Nanobody design against a toxin from Alphaproteobacteria

The target is a toxin from Alphaproteobacteria, possibly a single domain of it: MAEYRLSERTRADLIDIYDFTESRFGKYQAEAYYAGLIRSFGLLADFPLIGQQVDELAAGYRRFRFQSHLIFYTVQPDHVEIRAILHGAQDIRPQLFD

Starting nanobody, numbered sequentially rather than by an antibody scheme: QVQLVESGGRLVQTGGSLRLSCAASGDTSYIDLMGWFRQAPGKEREFVAAIRLDDGTTYYADSVAGRFTISRDNAKNTVALQMNSLKPEDTAIYYCAAQTVDYGGNRRKYWGQGTQVTVSS

A model of the two together, with the target as the first chain:
């Protein structure tokens, strides 16, 4: 059964992304971008292997791009776990996943 | 209940461009997502690009971002993949894929038979 779950880190990332987008571009843009992220989680649940393996960053992690952000997730027996959402322009290092 | 027919695969030179097309027929009213996957010899099938048919949201694999563009024609239930700056690594069989969601929330995935793209050096 294809389901997704959000880690506590991901919940915090979503809040930060929403607040940043709203402050810079307004409420409509923030809501649209948030909805796009949520739909991406559904896509990952339906196609768990769609993201690129990034074991060099963290064992078992996969990465999938939505616009300016990279969604990091792991595949579990009955769901995908969304682990973090990071901006694609930042310096992404293994320590970010501790 | 959905048939997918790809077209446009052929031999092209490195740096060249190619446009693939995929037409959906049958019970197409439930299709919510169409896209492309590819499979090179000895490798697993990998994601290339997808587009949501309701709002036009696109997704791309990192390996093709900036070089490939997926687009749609909802009136014809057709998606296209414009491939620019082709590399030998893009050589693969390209499969069209579609996902349907019915009234009960049941998801089904459909695949085309594939079209061969070969990029020569």
């Amino acid at each position: 059964m294809a389901e997704y779950r959000l880690s506590e880190r991901t919940r915090a990332d979503l809040i930060d992304i929403y607040d940043f987008t709203e402050s810079r571009f307004g409420k409509y843009q923030a809501e649209a971008y948030y909805a796009g992220l949520i739909r991406s989680f559904g896509l990952l649940a339906d196609f768990p292997l769609i993201g690129q393996q990034v074991d060099e960053l963290a064992a078992g992690y996969r990465r999938f791009r939505f616009q300016s952000h990279l969604i990091f997730y792991t595949v579990q027996p009955d769901h995908v776990e969304i682990r973090a959402i990071l901006h694609g322009a930042q310096d992404i290092r293994p320590q970010l996943f501790d | 209940q959905v048939q997918l027919v790809e077209s446009g695969g052929r031999l092209v030179q490195t740096g060249g461009s190619l446009r693939l097309s995929c037409a959906a027929s049958g019970d197409t009213s439930y299709i919510d997502l169409m896209g492309w996957f590819r499979q090179a010899p000895g490798k697993e099938r990998e994601f290339v690009a997808a587009i949501r048919l309701d709002d036009g949201t696109t997704y791309y694999a990192d390996s093709v971002a900036g070089r490939f563009t997926i687009s749609r024609d909802n009136a014809k239930n057709t998606v296209a993949l414009q491939m620019n700056s082709l590399k030998p690594e893009d050589t693969a069989i390209y499969y069209c894929a579609a996902q349907t969601v019915d009234y009960g929330g049941n998801r089904r995935k459909y695949w085309g038979q594939g079209t061969q793209v070969t990029v020569s050096s």

All structures and effects on binding described here are computed predictions, not laboratory measurements.

Mutant 1. T57I, in CDR2, reduces predicted binding. The binder's Thr57 only grazes target Phe66, and isoleucine trades its hydroxyl for more hydrocarbon. The mutant cannot be placed reliably on the target, so its contacts offer no explanation. The starting design stays.

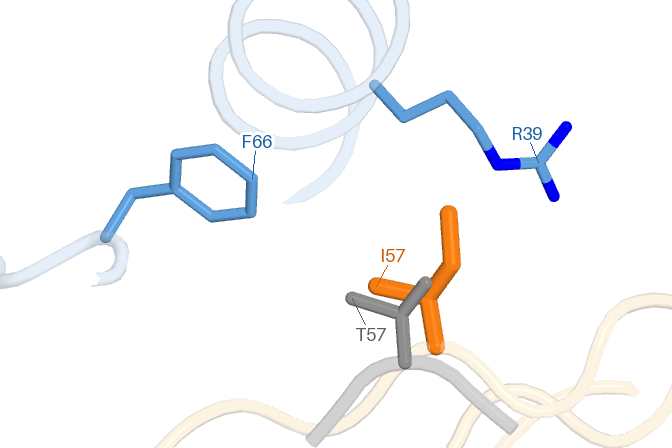
T57I near target Arg39 and Phe66, with the old side chain in gray, the new one in orange and target residues in blue. In every panel, a dashed line is a polar contact in that particular model; the text counts only contacts that most of the models share.

Mutant 2. With R52D, in CDR2, predicted binding is greatly reduced. Binder Arg52 lies against target Arg39 and hydrogen bonds to its backbone, despite their shared positive charge. Aspartate would seem to complement that charge, yet no dependable complex emerges. One possibility is that a third acid beside the binder's Asp54 and Asp55 unsettles the loop. Arg52 stays.

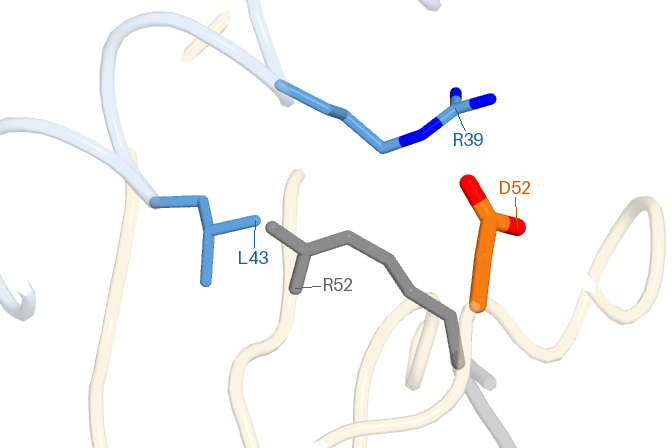
R52D with target Arg39 and Leu43.

Mutant 3. Predicted binding is reduced by Y59H, also in CDR2. Binder Tyr59 rests on target Leu43 and Phe64, a hydrophobic patch spanning a helix and a strand. The smaller, more polar histidine may cover this patch less well, though the mutant's placement is too uncertain to tell. The mutation is dropped.

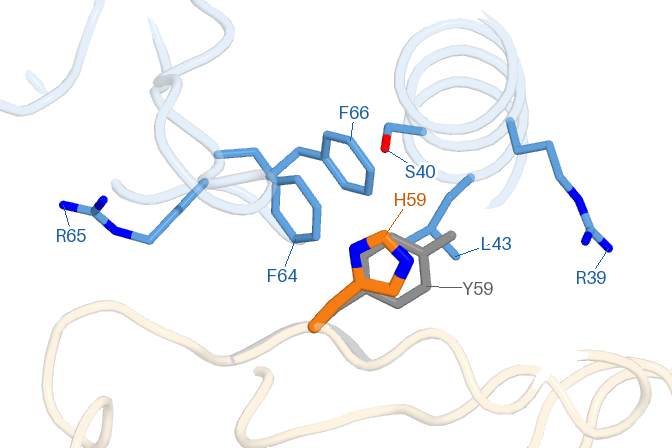
Y59H laid onto the earlier design's pose, near target Leu43, Phe64 and Phe66.

Mutant 4. Y59W greatly improves predicted binding. Tryptophan keeps the tyrosine's contacts with target Leu43 and Phe64, extends to Arg39 and Ser40 on the helix, and hydrogen bonds to Ser40. The larger indole probably suits this site because it covers more hydrophobic surface while offering an NH to a polar neighbor. Y59W is carried forward as the best design so far.

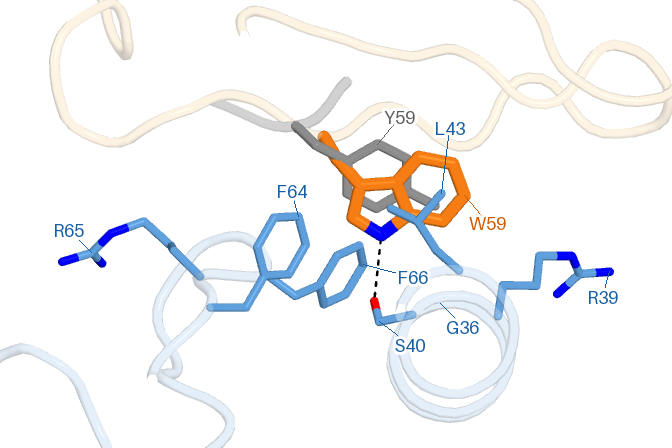
Y59W among target Arg39, Ser40, Leu43 and Phe64.

Mutant 5. D55W, in CDR2, leaves predicted binding reduced. Binder Asp55 touches target Arg39 and forms a salt bridge with it, whereas tryptophan keeps only the packing. Binder Arg52 also loses its packing against Arg39, along with their close approach of like charges. An aromatic surface apparently does not make up for the missing charge pair, and Asp55 stays.

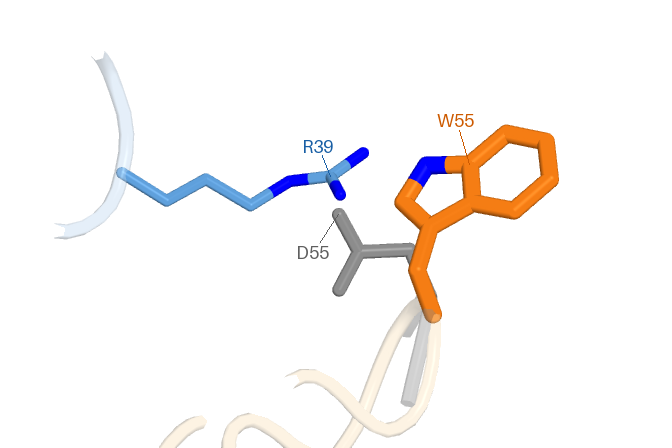
D55W beside target Arg39.

Mutant 6. Predicted binding is improved with T57L. Where threonine only skims target Gly36, Arg39 and Phe66, leucine settles against Arg39 and Phe66. A more hydrophobic side chain plausibly suits the aromatic ring and the arginine's hydrocarbon stem. That cannot be the whole reason, given the isoleucine of mutant 1, although that mutant still has Tyr59. T57L joins Y59W in the best design so far.

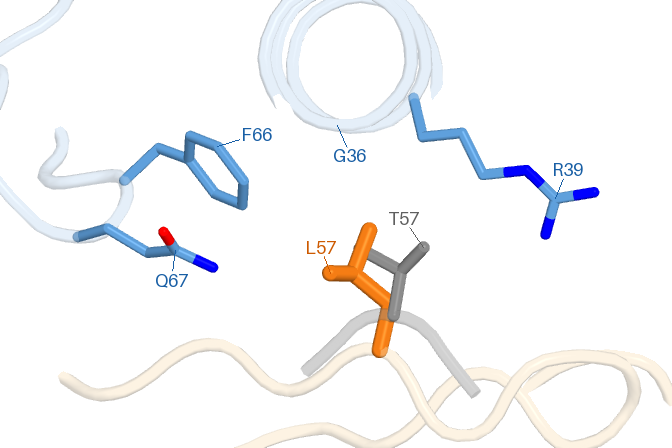
T57L with target Gly36, Arg39, Phe66 and Gln67.

Mutant 7. Q99L, in CDR3, improves predicted binding. Glutamine both touches and hydrogen bonds to target Asp46, and leucine retains just the packing. Elsewhere, binder Arg52 gains a hydrogen bond to the backbone of target Arg39, while binder Leu33 loses contact with target Phe47. Fit may matter more than polar pairing at position 99. The best design so far now carries T57L/Y59W/Q99L.

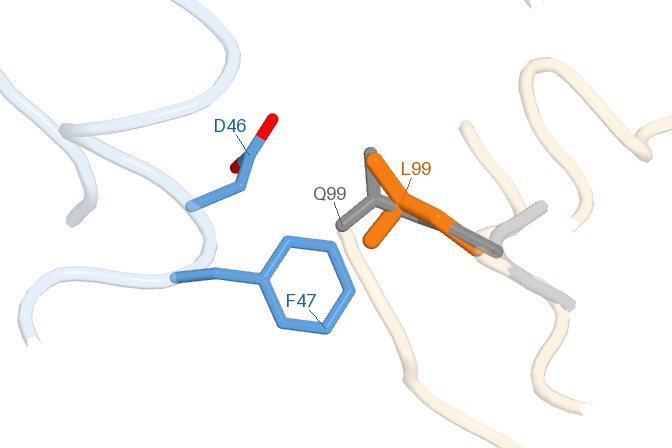
Q99L next to target Asp46 and Phe47.

Mutant 8. With W59Y, predicted binding is greatly reduced. Tyrosine still meets target Ser40, Leu43 and Phe64, but lacks the contact with Arg39 and the hydrogen bond to Ser40. This reversal of mutant 4 suggests that the indole's reach and hydrogen bond remain valuable with both new leucines present. Trp59 stays.

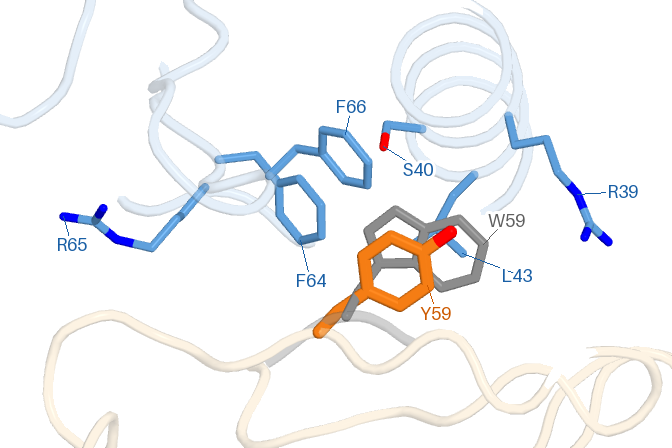
W59Y among target Arg39, Ser40, Leu43 and Phe64.

Mutant 9. W59T greatly reduces predicted binding. Tryptophan spans target Arg39, Ser40, Leu43 and Phe64, while the threonine mutant has no trustworthy binding arrangement from which to read contacts. Threonine can hydrogen bond, but is presumably much too short to bridge helix and strand. The mutation is dropped.

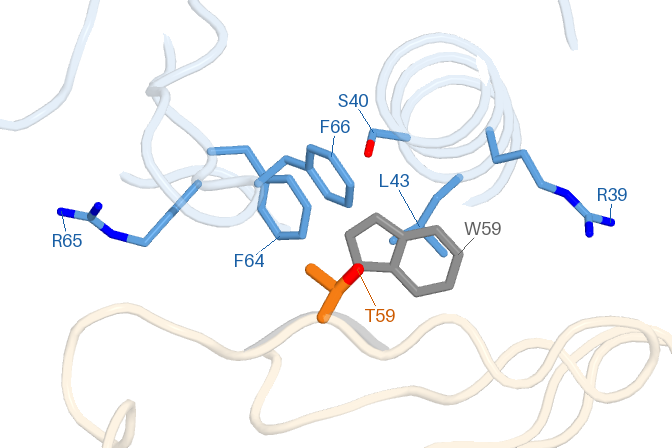
W59T laid onto the earlier design's pose, near target Arg39, Ser40, Leu43 and Phe64.

Mutant 10. Predicted binding is sharply reduced by L99R. Arginine replaces leucine's packing against target Asp46 with a salt bridge, and binder Leu33 regains target Phe47. At target Arg39, however, both the backbone hydrogen bond from binder Arg52 and the salt bridge from binder Asp54 disappear. The new charge pair seems not to repay the lost packing and these more distant losses. Leu99 stays.

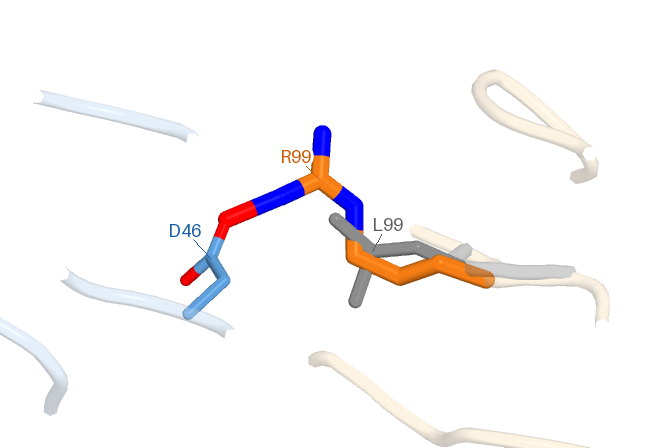
L99R beside target Asp46.

Mutant 11. L99A leaves predicted binding greatly reduced. Alanine hardly reaches target Asp46, against which leucine fits. Binder Leu33 picks up target Phe47, but framework Asp62 of the binder loses its salt bridge to target Arg63. Being nonpolar is apparently not enough at position 99 without the bulk to meet the target. Leu99 is retained.

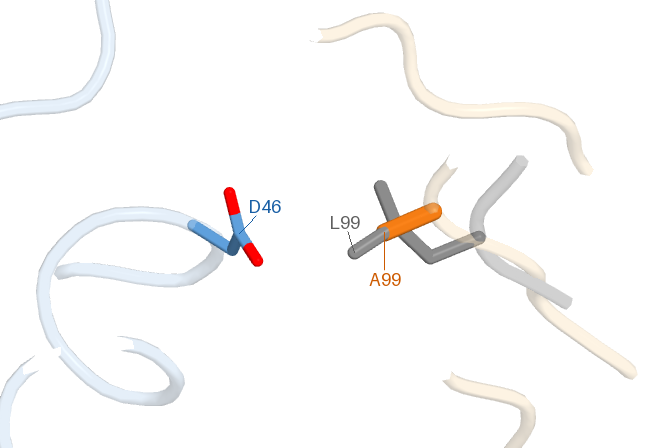
L99A with target Asp46.

Mutant 12. With D55L, predicted binding is strongly reduced. Leucine lies against target Arg39 but cannot replace the aspartate's salt bridge. Arg39 also loses its salt bridge with binder Asp54 and its backbone hydrogen bond with binder Arg52, and binder Leu33 leaves target Leu43. Together with D55W, this suggests that position 55 contributes through negative charge. Asp55 stays.

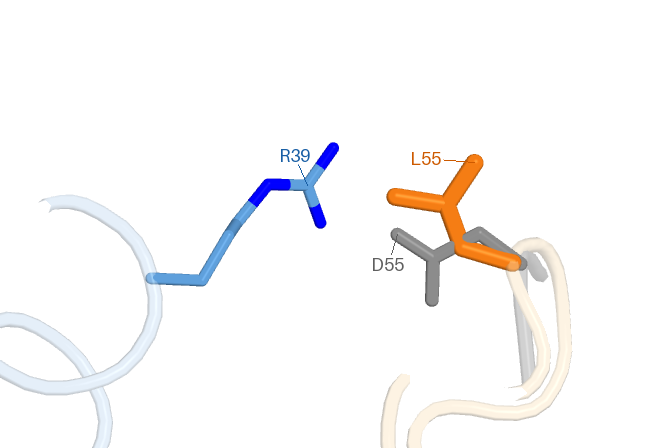
D55L next to target Arg39.

Mutant 13. D54Y, in CDR2, greatly reduces predicted binding. The aspartate's salt bridge to target Arg39 becomes a hydrogen bond from tyrosine, and binder Arg52 no longer bonds to the Arg39 backbone. A bulky neutral ring is probably a poorer partner for the arginine than a compact acid, and may disturb its neighbors. The mutation is dropped.

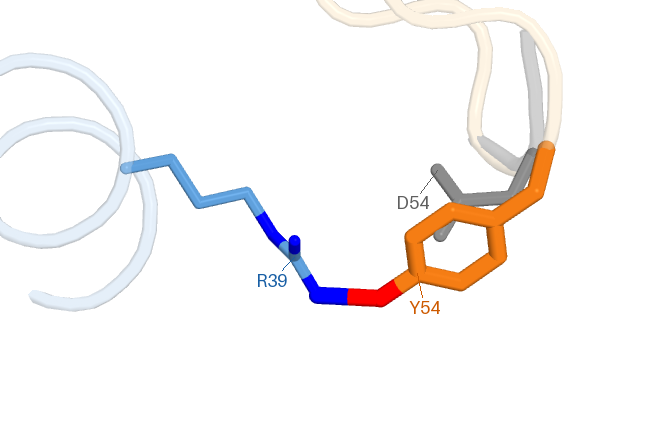
D54Y beside target Arg39.

Mutant 14. Predicted binding is reduced with L57F. Phenylalanine keeps leucine's contacts with target Arg39 and Phe66 and adds Gly36. Meanwhile, binder Arg52 loses its packing and backbone hydrogen bond with Arg39, and binder Leu33 loses target Leu43. The larger ring may gain its local contact by displacing other parts of the interface. Leu57 stays.

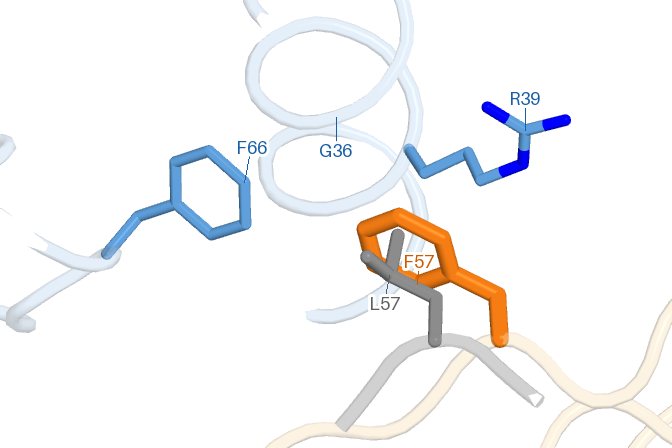
L57F with target Gly36, Arg39 and Phe66.

Mutant 15. R52K leaves predicted binding essentially unchanged. Like arginine, lysine rests against target Arg39 with their positive charges close together, but it makes no hydrogen bond to the backbone. That bond therefore looks dispensable, and its loss is unlikely to be the main cause of the reductions in earlier mutants. The best design so far keeps Arg52.

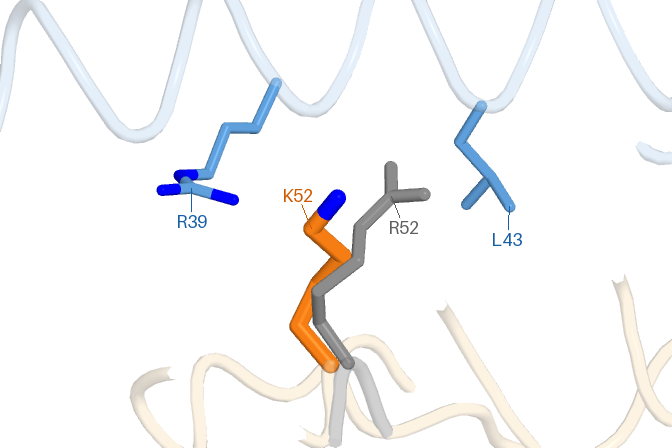
R52K near target Arg39 and Leu43.

Mutant 16. With L57V, predicted binding is about unchanged. Leucine sits against target Arg39 and Phe66, while valine merely brushes Phe66, so leucine's extra packing does not seem essential. A modest aliphatic side chain may be enough alongside Trp59. Valine branches next to the backbone just as isoleucine does, so branching alone does not explain mutant 1. Leu57 is retained.

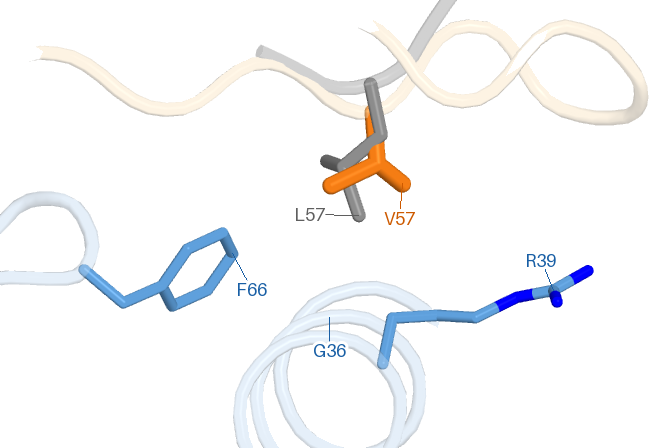
L57V near target Gly36, Arg39 and Phe66.

Mutant 17. K109H, in CDR3, reduces predicted binding. Both lysine and histidine hydrogen bond to the backbone of target Asp46 and lie against target Phe47, so the contacts do not explain the difference. Lysine's flexibility or its more dependable positive charge near Asp46 might contribute. Lys109 stays.

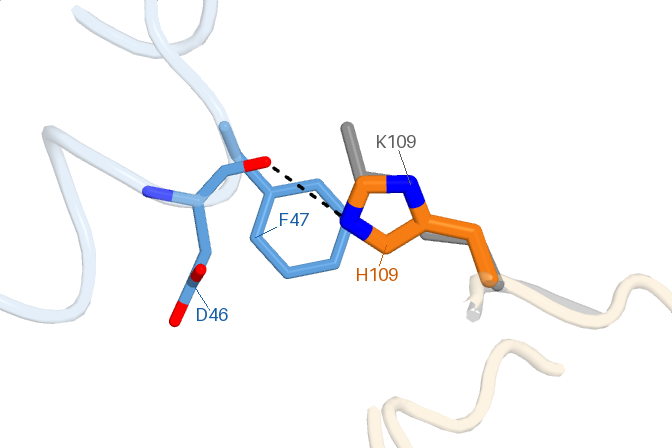
K109H with target Asp46 and Phe47.

Mutant 18. Predicted binding is improved by R52G/L53W, in CDR2. Glycine gives up the arginine's packing and backbone hydrogen bond with target Arg39, and removes the nearby like charge. Leu53 has no consistent target contact, and both Gly52 and Trp53 only graze Arg39. Binder Asp32, in CDR1, gains a salt bridge and a backbone hydrogen bond with Arg39, while binder Asp54 loses its salt bridge. The pair may give Asp32 access to Arg39, but neither mutation can be credited alone. Both are carried forward.

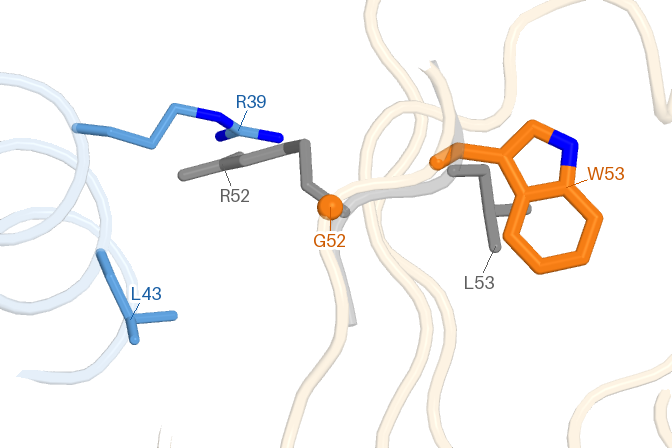
R52G/L53W with target Arg39 and Leu43.

Mutant 19. L33I/L99F, in CDR1 and CDR3, greatly reduces predicted binding. Both binder positions change partners: residue 33 shifts from target Leu43 to Arg39, and residue 99 from target Asp46 to Phe47. The leucines' shapes may fit their sites better, though the cost cannot be divided between the two mutations. Neither is kept.

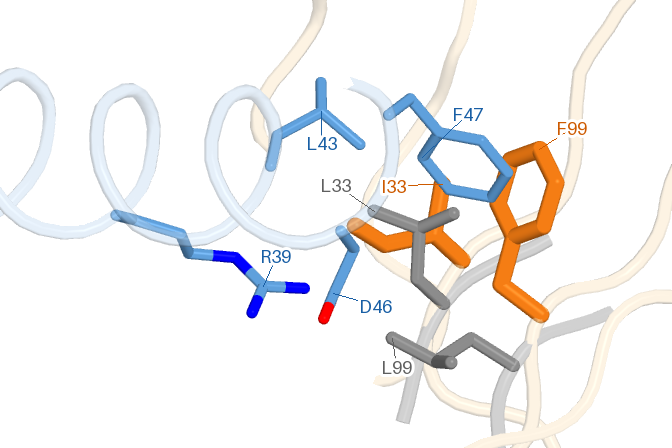
L33I/L99F among target Arg39, Leu43, Asp46 and Phe47.

The best design overall is mutant 18, carrying R52G/L53W/T57L/Y59W/Q99L. Its predicted binding is greatly improved over the start, and its interface is modelled with confidence.

Final sequence: QVQLVESGGRLVQTGGSLRLSCAASGDTSYIDLMGWFRQAPGKEREFVAAIGWDDGLTWYADSVAGRFTISRDNAKNTVALQMNSLKPEDTAIYYCAALTVDYGGNRRKYWGQGTQVTVSS

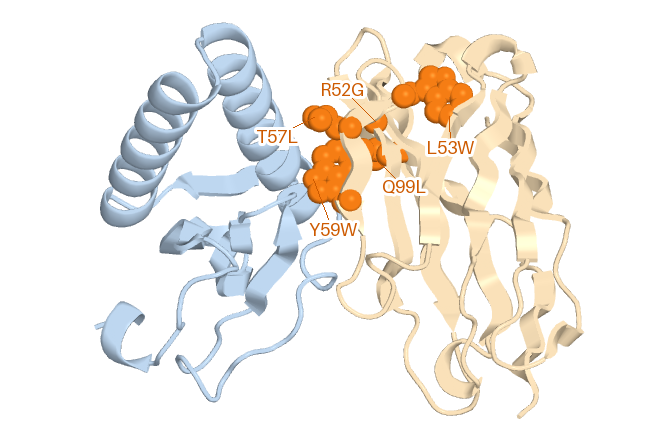
The whole final complex, with the target in pale blue, the binder in pale orange and side chains that differ from the start as orange spheres.

Against this target, the predictions favor well-fitted hydrophobic side chains bordered by complementary charges. The clearest preference is tryptophan at binder position 59, which in the final complex covers target Arg39, Ser40, Leu43, Phe64 and Phe66 and hydrogen bonds to Ser40. Position 57 suits leucine or valine near target Phe66, and position 99 suits leucine against target Asp46. Binder Leu33 covers target Leu43. The binder's framework residues Phe37, Phe47 and Trp111, never varied here, extend the hydrophobic contact over target Phe47, Ile50 and Phe64.

Around target Arg39, the predictions favor acidic partners: binder Asp55, together with Asp54 before R52G/L53W and Asp32 after it. Lysine is preferred to histidine at binder position 109, against target Asp46 and Phe47. Binder Asp62 pairs with target Arg63 and Arg65, and binder Arg107 with target Asp46, although no mutant tests either directly.

The predictions disfavor smaller residues at binder position 59, large neutral replacements for the acids at 54 and 55, aspartate at 52, and alanine or arginine at 99. They also disfavor the pair L33I/L99F, phenylalanine at 57 and, at least alongside Tyr59, isoleucine at 57. An added salt bridge or a wider contact is best judged together with what the rest of the modelled interface gives up.